Interviewer: The target is a DUF669 domain-containing protein from Faecalibacterium.

Its sequence is: MSELNYASALAALDGEFESASAQTGGSGVPAGRYNAILKEAKIVARTGGGIALSVSFIVTEGPYKGRYAFTSYGLSKNGLPFFKGFLQMIQLPLTKLSELEKALPLFPGHMCVIDVRPDRKNPQYTMTYVDRYLGMGNVADYLKPPAQPAAQDDLIPVDEPDDFPFN

The starting minibinder is: SEVERVKRRISEIERLLDAETDPEKFARYLELLTQNFIELYYAVKEEYGDDADEDDLDYIDKNAINYQDAYDYARE

Structure prediction before any mutation:
């Protein structure tokens, strides 16, 4: 009688399996797109030499609200175009790179859509991209543990302040 | 090869991380991942020398930074 439980036990998990997001290492969130708020930017040393700007984000809504995701921009000849693209996206004016350390306090609060993906070529490498700017928010609103059990918030989810809910 | 050995260790630690609920063990696995991605960086440089793929090295470095940051936050 006891060996009959394998099929039943697996079938009981089919719903959870189908709805489960694949997990990737390195970010604390599964692959996918998220609304997030910039928590901190800091200058860090790179492996093998040089420096990067490390950026941490907190997911602002959905089942992973409150979780961290991270990305970085090499502060090097090859990395600077991507770093400048990021600065322009979040509308952070920086005219001289040598002033970046004084500008670090200006980074928190910028809200973005981020895209967490495993690298196509080497899937064990997780990459986080910043796709869109959503404007400024208040980091303090997102530092608390998220309410997990139910949507007890106001009305149904409202439209995002941005203007494209679908593609 | 040493590259493949380190990649296998990373995969196993990532599996352990995904299942871990104890905050102290979770932080320990993040620390180990940071160390192993740094080790992978140098293993790739050692195995391929001047032929090492610069994009591959860049991605390895970014993951080491990300795991270091995750570790720093897990300790707060």
């Amino acid at each position: 009688m006891s060996e009959l439980n394998y099929a039943s036990a697996l079938a009981a998990l089919d719903g959870e399996f189908e709805s489960a997001s694949a997990q990737t290492g390195g970010s604390g969130v599964p692959a996918g797109r998220y609304n997030a708020i910039l928590k901190e930017a800091k200058i860090v040393a790179r492996t093998g030499g040089g420096i990067a700007l490390s950026v941490s984000f907190i997911v602002t809504e959905g089942p992973y609200k409150g979780r961290y995701a991270f990305t970085s921009y090499g502060l090097s000849k090859n990395g600077l175009p991507f770093f400048k693209g990021f600065l322009q996206m979040i509308q952070l004016p920086l005219t001289k790179l040598s002033e970046l350390e004084k500008a670090l306090p200006l980074f928190p609060g910028h809200m973005c859509v981020i895209d967490v993906r495993p690298d196509r070529k080497n899937p064990q490498y997780t990459m986080t991209y910043v796709d869109r700017y959503l404007g400024m928010g208040n980091v303090a609103d997102y530092l608390k543990p998220p309410a997990q059990p139910a949507a007890q918030d106001d009305l149904i989810p409202v439209d995002e302040p941005d203007d494209f809910p679908f593609n | 090869s040493e590259v493949e050995r380190v990649k296998r260790r990373i995969s196993e630690i990532e599996r352990l991380l995904d299942a871990e609920t104890d905050p102290e063990k979770f932080a320990r696995y993040l620390e180990l991942l940071t160390q192993n991605f740094i080790e992978l960086y140098y293993a790739v440089k050692e195995e391929y020398g001047d032929d090492a793929d610069e994009d591959d090295l860049d991605y390895i470095d970014k993951n080491a930074i990300n795991y270091q940051d995750a570790y720093d936050y897990a300790r707060e």

Designer: All structures and binding outcomes here are computed predictions, with no experiment behind them.

Interviewer: What happens with binder edits Y41K in helix 2, D53N in a loop and D58P in helix 3?

Designer: They are predicted to weaken binding greatly, so the starting design remains the parent, the best design so far. In it, binder Y41 rests against target T47 and G48, while D53 and D58 form salt bridges with target K121 and R46, respectively. The variant cannot be placed reliably on the target. Proline in a helix is a natural suspect, but this combination cannot single it out.

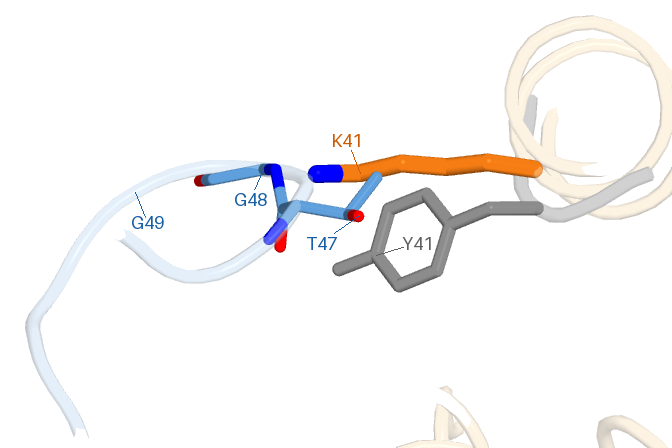
Y41K on the parent's pose near target T47, G48 and G49, with the old side chain gray, the new one orange and target residues blue. Here and below, any dashes link polar atoms that lie close in one sampled model; a bond that most other predictions lack is treated as absent in the text.

Interviewer: What about D18S in helix 1, with I38Y and Y42T in helix 2?

Designer: Predicted affinity is lower, and the binding arrangement becomes uncertain. The parent's D18 and I38 only graze the target, but its Y42 lies against target T47 and hydrogen-bonds to the backbone of G48. Threonine may be too short to take that place, or the new tyrosine may crowd its neighbours.

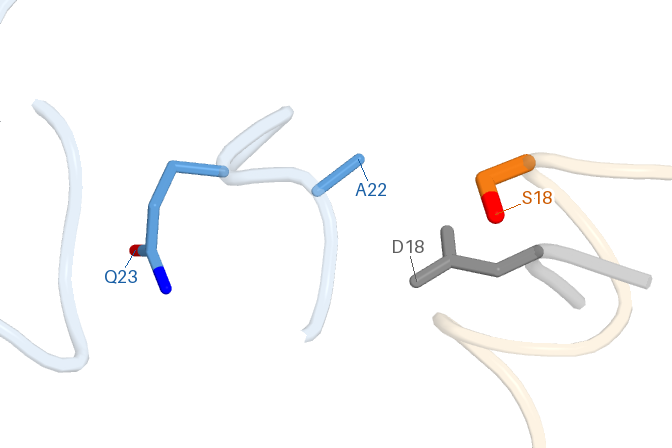
D18S beside target A22 and Q23.

Interviewer: And K7G, Y41S and I60E, one in each helix?

Designer: That set is predicted to be severely damaging, and it yields no trustworthy model of the complex. In the parent, K7 touches target Q124, Y41 covers target T47 and G48, and I60 meets target Y125. Shrinking two side chains and charging the third plausibly strips away packing surface, though their separate shares are unknown.

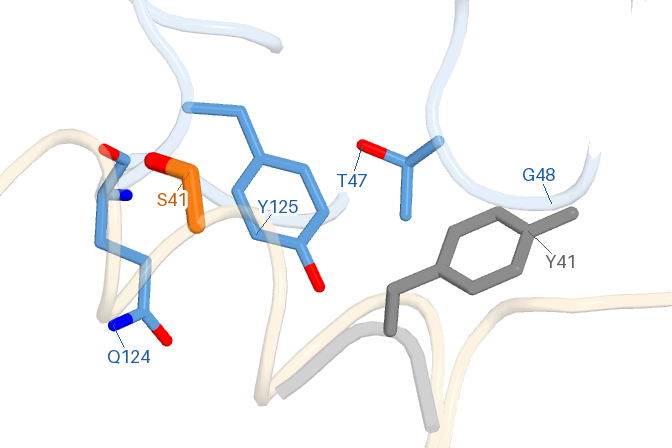
Y41S on the parent's pose, with target T47, G48, Q124 and Y125.

Interviewer: How does A64I, in helix 3, fare?

Designer: It is predicted to be tolerated without benefit, so the parent stays. Isoleucine packs against target T47, which alanine hardly reaches. The binder shifts and gains contacts, including a salt bridge from its D55 to target K121, but loses hydrogen bonds to target T47, G48 and T126. The gains and losses seem to cancel.

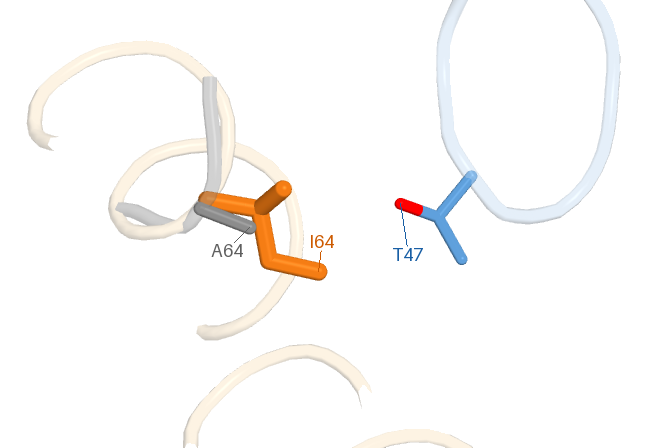
A64I beside target T47, with the parent laid onto the new pose.

Interviewer: What does D58P do alone?

Designer: Predicted affinity is far lower, with no dependable placement on the target. The edit removes the carboxylate that pairs with target R46. Proline also lacks the backbone hydrogen a helix needs, so it probably distorts helix 3, which carries most of the interface. This edit could be enough to explain the first variant.

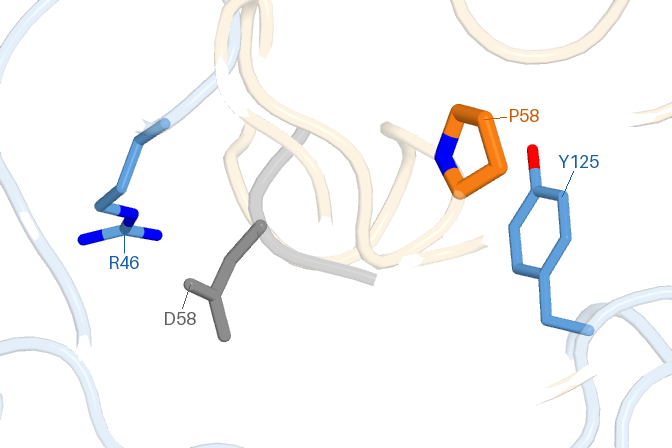
D58P on the parent's pose, with target R46 and Y125.

Interviewer: Staying in helix 3, what about D56R, I60A and N63E?

Designer: Together they are predicted to weaken binding. The parent's D56 and I60 both lean on target Y125, and its D56 and N63 hydrogen-bond to target N122 and the T126 backbone, respectively. Reversing one charge, adding another and trimming a hydrophobic side chain may unsettle this patch, but the model is too uncertain to show how.

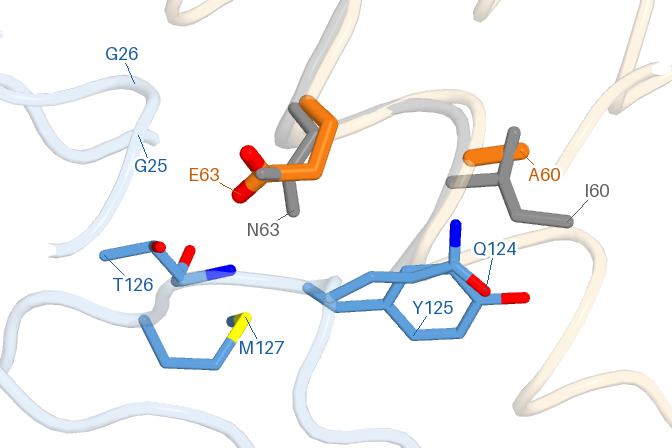
N63E and I60A on the parent's pose, with target G25, G26 and Q124 through M127.

Interviewer: And D69A, further along that helix?

Designer: It is predicted to strengthen binding greatly, and this variant becomes the parent. Aspartate makes a salt bridge with target K42 and a hydrogen bond to S54 while sitting against target F70. Alanine keeps only the F70 contact. The binder shifts, and its N66 gains contacts with target T71 and S72. I infer that taking a carboxylate out of water beside an aromatic ring costs more than its polar partners repay.

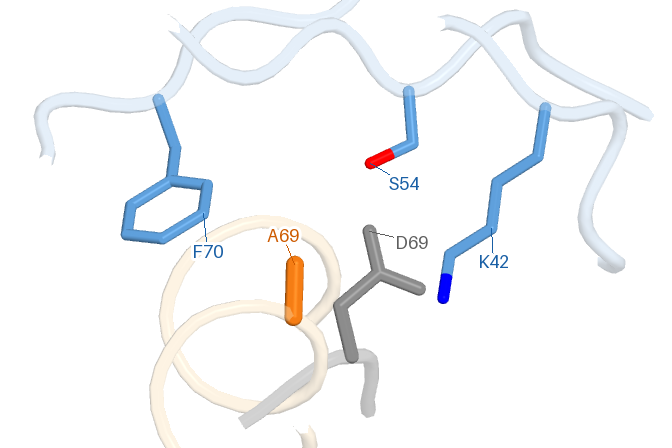
D69A among target K42, S54 and F70.

Interviewer: What comes of F26R in helix 2, with N63Q and Y73I in helix 3?

Designer: The combination is predicted to be advantageous, and all three edits carry forward. Binder I73 gives up tyrosine's hydrogen bonds to target E40 and S56 but still packs against target Y68 and F70. Binder Q63 loses the hydrogen bond to the target's T126 backbone, and R26 makes no consistent contact here. As the pose adjusts, binder E14 reaches target Y125 and binder D56 pairs with target K121. A nonpolar side chain at 73 may suit the aromatic patch, but no edit can be credited separately.

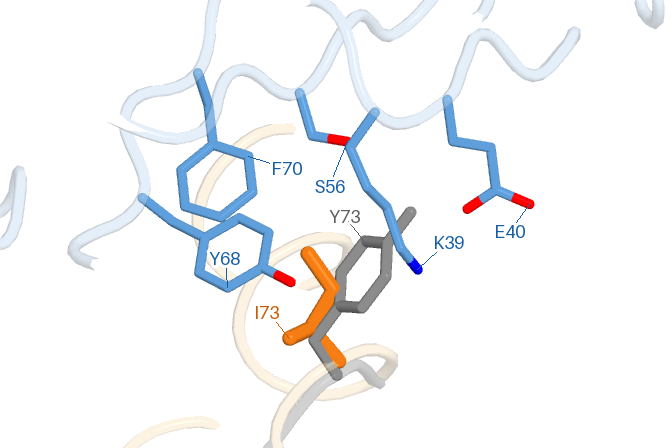
Y73I with target K39, E40, S56, Y68 and F70.

Interviewer: How about I13V in helix 1, E20K in a loop and D61A in helix 3?

Designer: Predicted affinity is much lower, and no convincing complex emerges. The parent's I13 and E20 have little to do with the target, whereas its D61 forms a salt bridge with target R46 and a hydrogen bond to the T47 backbone. Losing that anchor is the likeliest cause, though D61A is not tested alone.

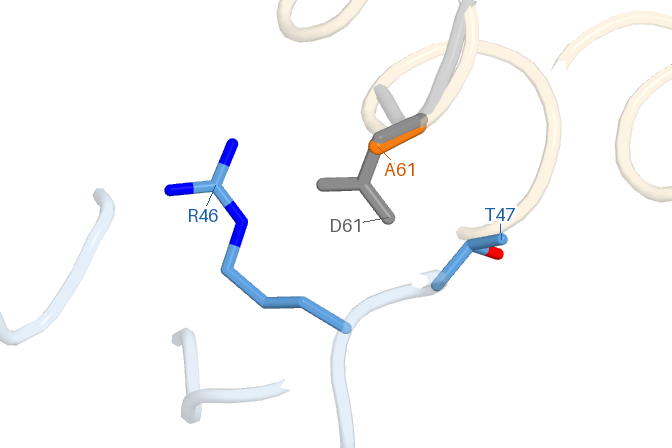
D61A on the parent's pose, beside target R46 and T47.

Interviewer: What is the effect of D56E in helix 3?

Designer: Predicted affinity is about the same, and the parent keeps aspartate. The longer glutamate lets go of target K121, but binder D55 takes over the salt bridge. Neighbouring acids appear able to cover for each other here.

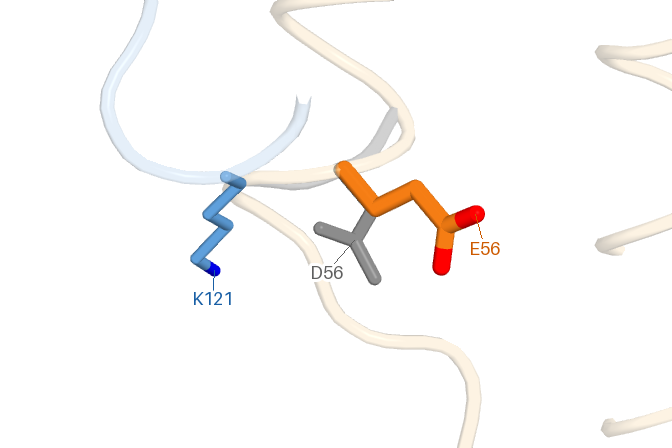
D56E near target K121.

Interviewer: And Y59F, one turn along?

Designer: Predicted affinity is higher, making this the new parent. Phenylalanine sits against the same target residues as tyrosine: D119, N122, Y125 and M127. The pose moves, bringing binder K62 onto target M127 and taking binder Y67 off target G26. Perhaps the site suits a ring without a hydroxyl to bury, although the contacts alone don't explain the gain.

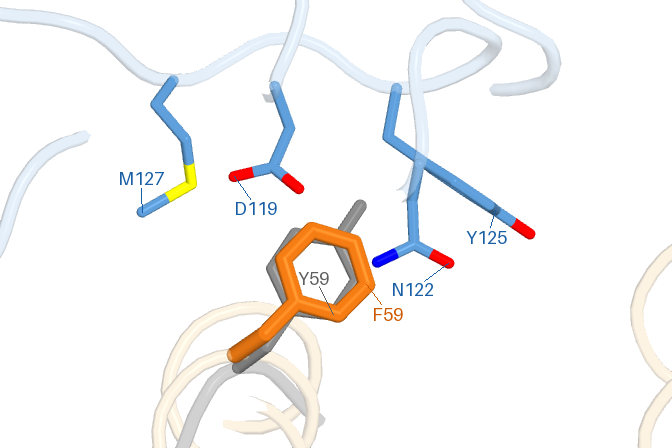
Y59F among target D119, N122, Y125 and M127.

Interviewer: What about L32M in helix 2, with F59H and N66Y in helix 3?

Designer: These are predicted to be damaging. Binder H59 gains a hydrogen bond to target D119 but leaves N122, binder Y66 adds hydrogen bonds to the target backbone from G26 to G28, and binder M32 stays off the interface. Meanwhile, binder E14 and F37 lose hold of target Y125. The added polar contacts may not repay the disturbed packing.

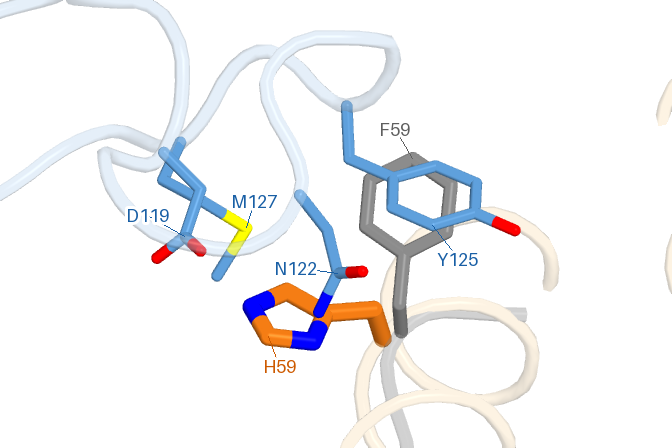
F59H with target D119, N122, Y125 and M127.

Interviewer: Back at binder position 58, what does D58W do?

Designer: It is predicted to be tolerated, and the parent is unchanged. Tryptophan trades the salt bridge with target R46 for packing against target M127, while binder K62 gains hydrogen bonds to target S72. That salt bridge therefore looks replaceable, which supports the idea that proline's harm comes through the backbone.

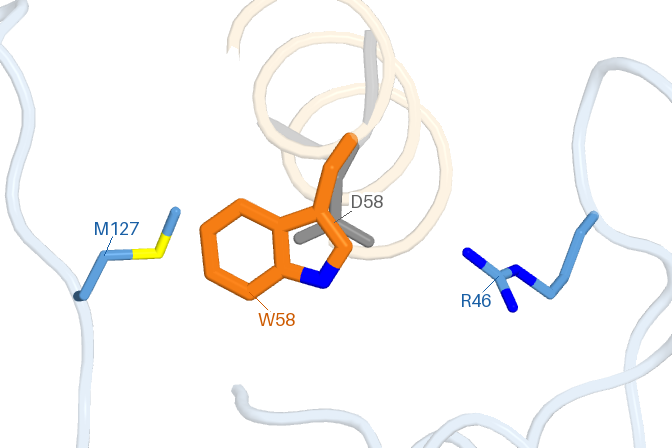
D58W with target R46 and M127.

Interviewer: And E14V, in helix 1?

Designer: Predicted affinity holds level, so glutamate stays. Valine loses the hydrogen bond and packing with target Y125 and meets target G25 instead. Binder L17 and Y67 also pick up contacts with that glycine-rich loop, which may compensate.

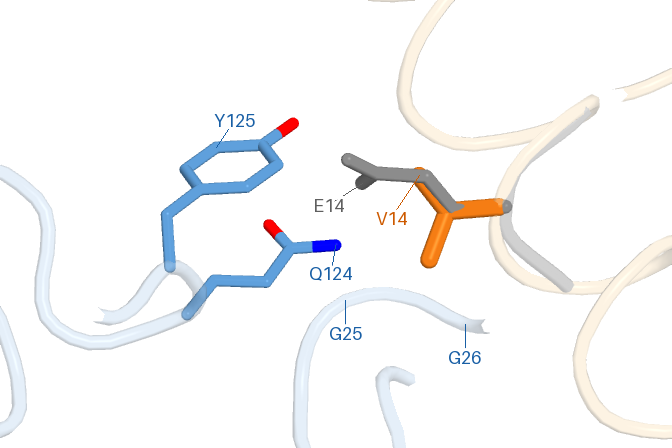
E14V with target G25, G26, Q124 and Y125, the parent laid onto the new pose.

Interviewer: How do R28W and Y41Q in helix 2 fare with F59T in helix 3?

Designer: They are predicted to weaken binding. Binder T59 retains only target Y125 from phenylalanine's partners, and binder Q41 keeps target T47 but loses G48. Position 28 has no lasting contact either way. New hydrogen bonds to target N122 and T126 appear as others vanish. Losing two aromatic rings probably leaves too little packing, but I cannot divide the effect between them.

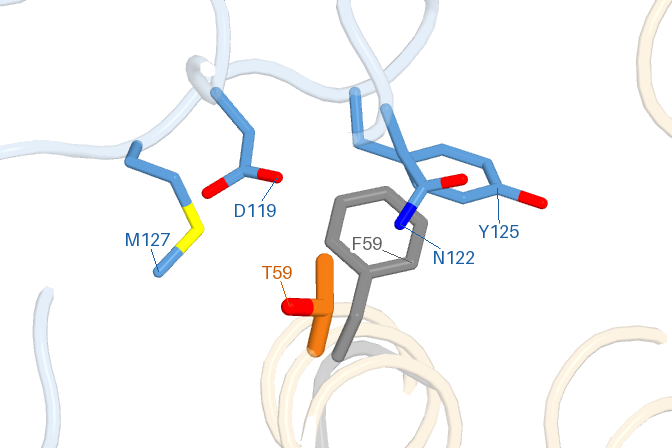
F59T near target D119, N122, Y125 and M127.

Interviewer: What about E12N and D18Q in helix 1, with Y42H in helix 2?

Designer: The set is predicted to be tolerated, but it is not carried forward. Binder position 12 stays clear of the target, and 18 only brushes it. Binder H42 still lies against target T47 without tyrosine's hydrogen bond to G48, suggesting that a ring there may be enough.

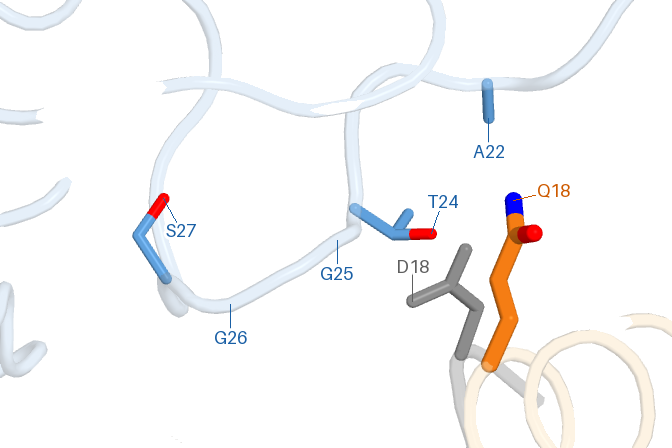
D18Q near target A22 and T24 through S27.

Interviewer: And Q63L, in helix 3?

Designer: Predicted affinity is essentially unchanged, so glutamine remains. Leucine settles against target Y125 and M127, which glutamine only skims. The contacts don't explain why that extra packing brings no gain.

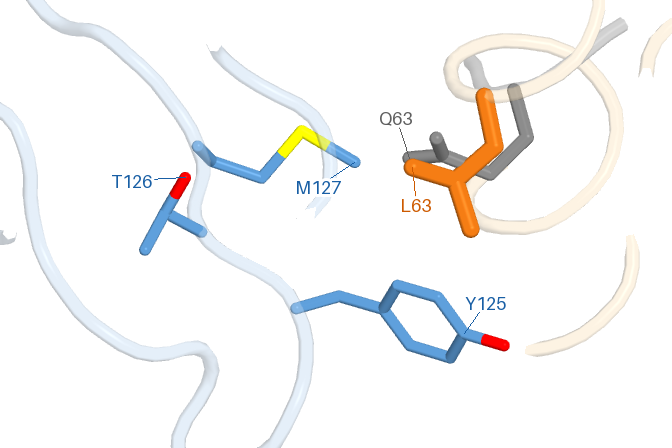
Q63L beside target Y125, T126 and M127.

Interviewer: What happens with D18N in helix 1, plus I65G and A70D in helix 3?

Designer: This variant is predicted to be damaging. Glycine removes the packing of binder I65 against target V44 and S72, and may loosen the helix. Binder D70 gains a hydrogen bond to target S27 but puts a charge against target F70, much as D69 does in the starting binder. Binder N18 remains peripheral. Either helix 3 edit could be responsible.

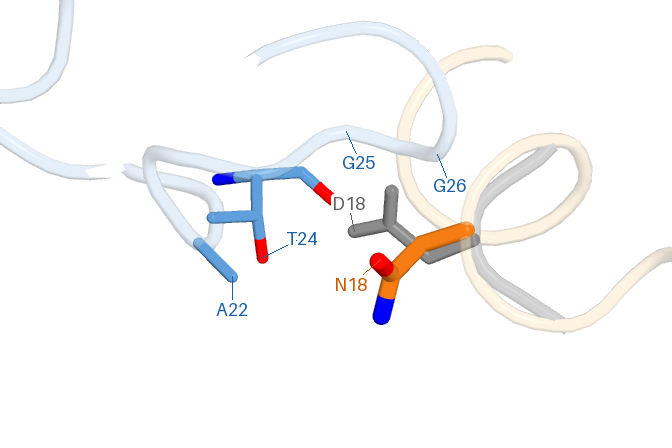
D18N with target A22, T24, G25 and G26, the parent laid onto the new pose.

Interviewer: Which design comes out best overall?

Designer: The one carrying F26R, Y59F, N63Q, D69A and Y73I. Its predicted affinity is far higher than the starting design's, and its interface is modelled with confidence.

Its sequence is: SEVERVKRRISEIERLLDAETDPEKRARYLELLTQNFIELYYAVKEEYGDDADEDDLDFIDKQAINYQAAYDIARE

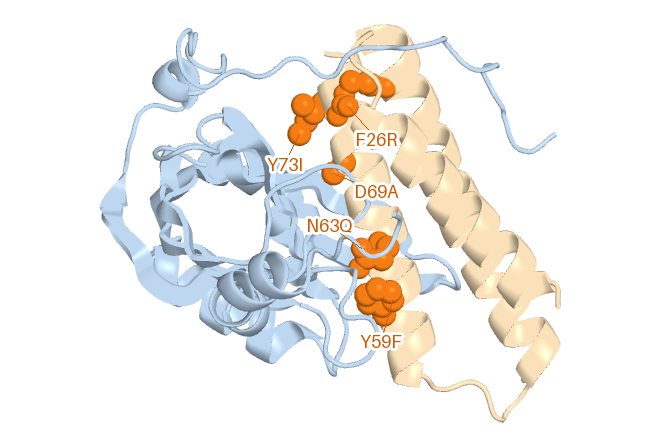
The whole final complex, with the target pale blue, the binder pale orange and side chains that differ from the start as orange spheres.

Interviewer: So what does this target want from a binder?

Designer: The predictions favor an intact helix 3 presenting nonpolar side chains to the target. The clearest evidence, from single edits, is for alanine over aspartate at binder 69, against target F70, and phenylalanine over tyrosine at binder 59, against target Y125 and M127. Combined edits suggest keeping isoleucine at 65 against target V44, alanine at 70 against target F70, and isoleucine at 73 against target Y68 and F70.

Around that core, and again on the evidence of combined edits, the predictions favor aspartate at binder 61 for target R46 and the T47 backbone, and rings at binder 41 and 42 for the target's T47 and G48 loop. Binder positions 14, 56, 58, 63 and 64 each accept a substitution with little predicted change.

They disfavor proline in helix 3 and, less certainly, acids against target F70 in general or the loss of rings at binder 41 and 59. An extra hydrogen bond or salt bridge does not by itself mean higher predicted affinity, because a polar group must also repay the cost of leaving water.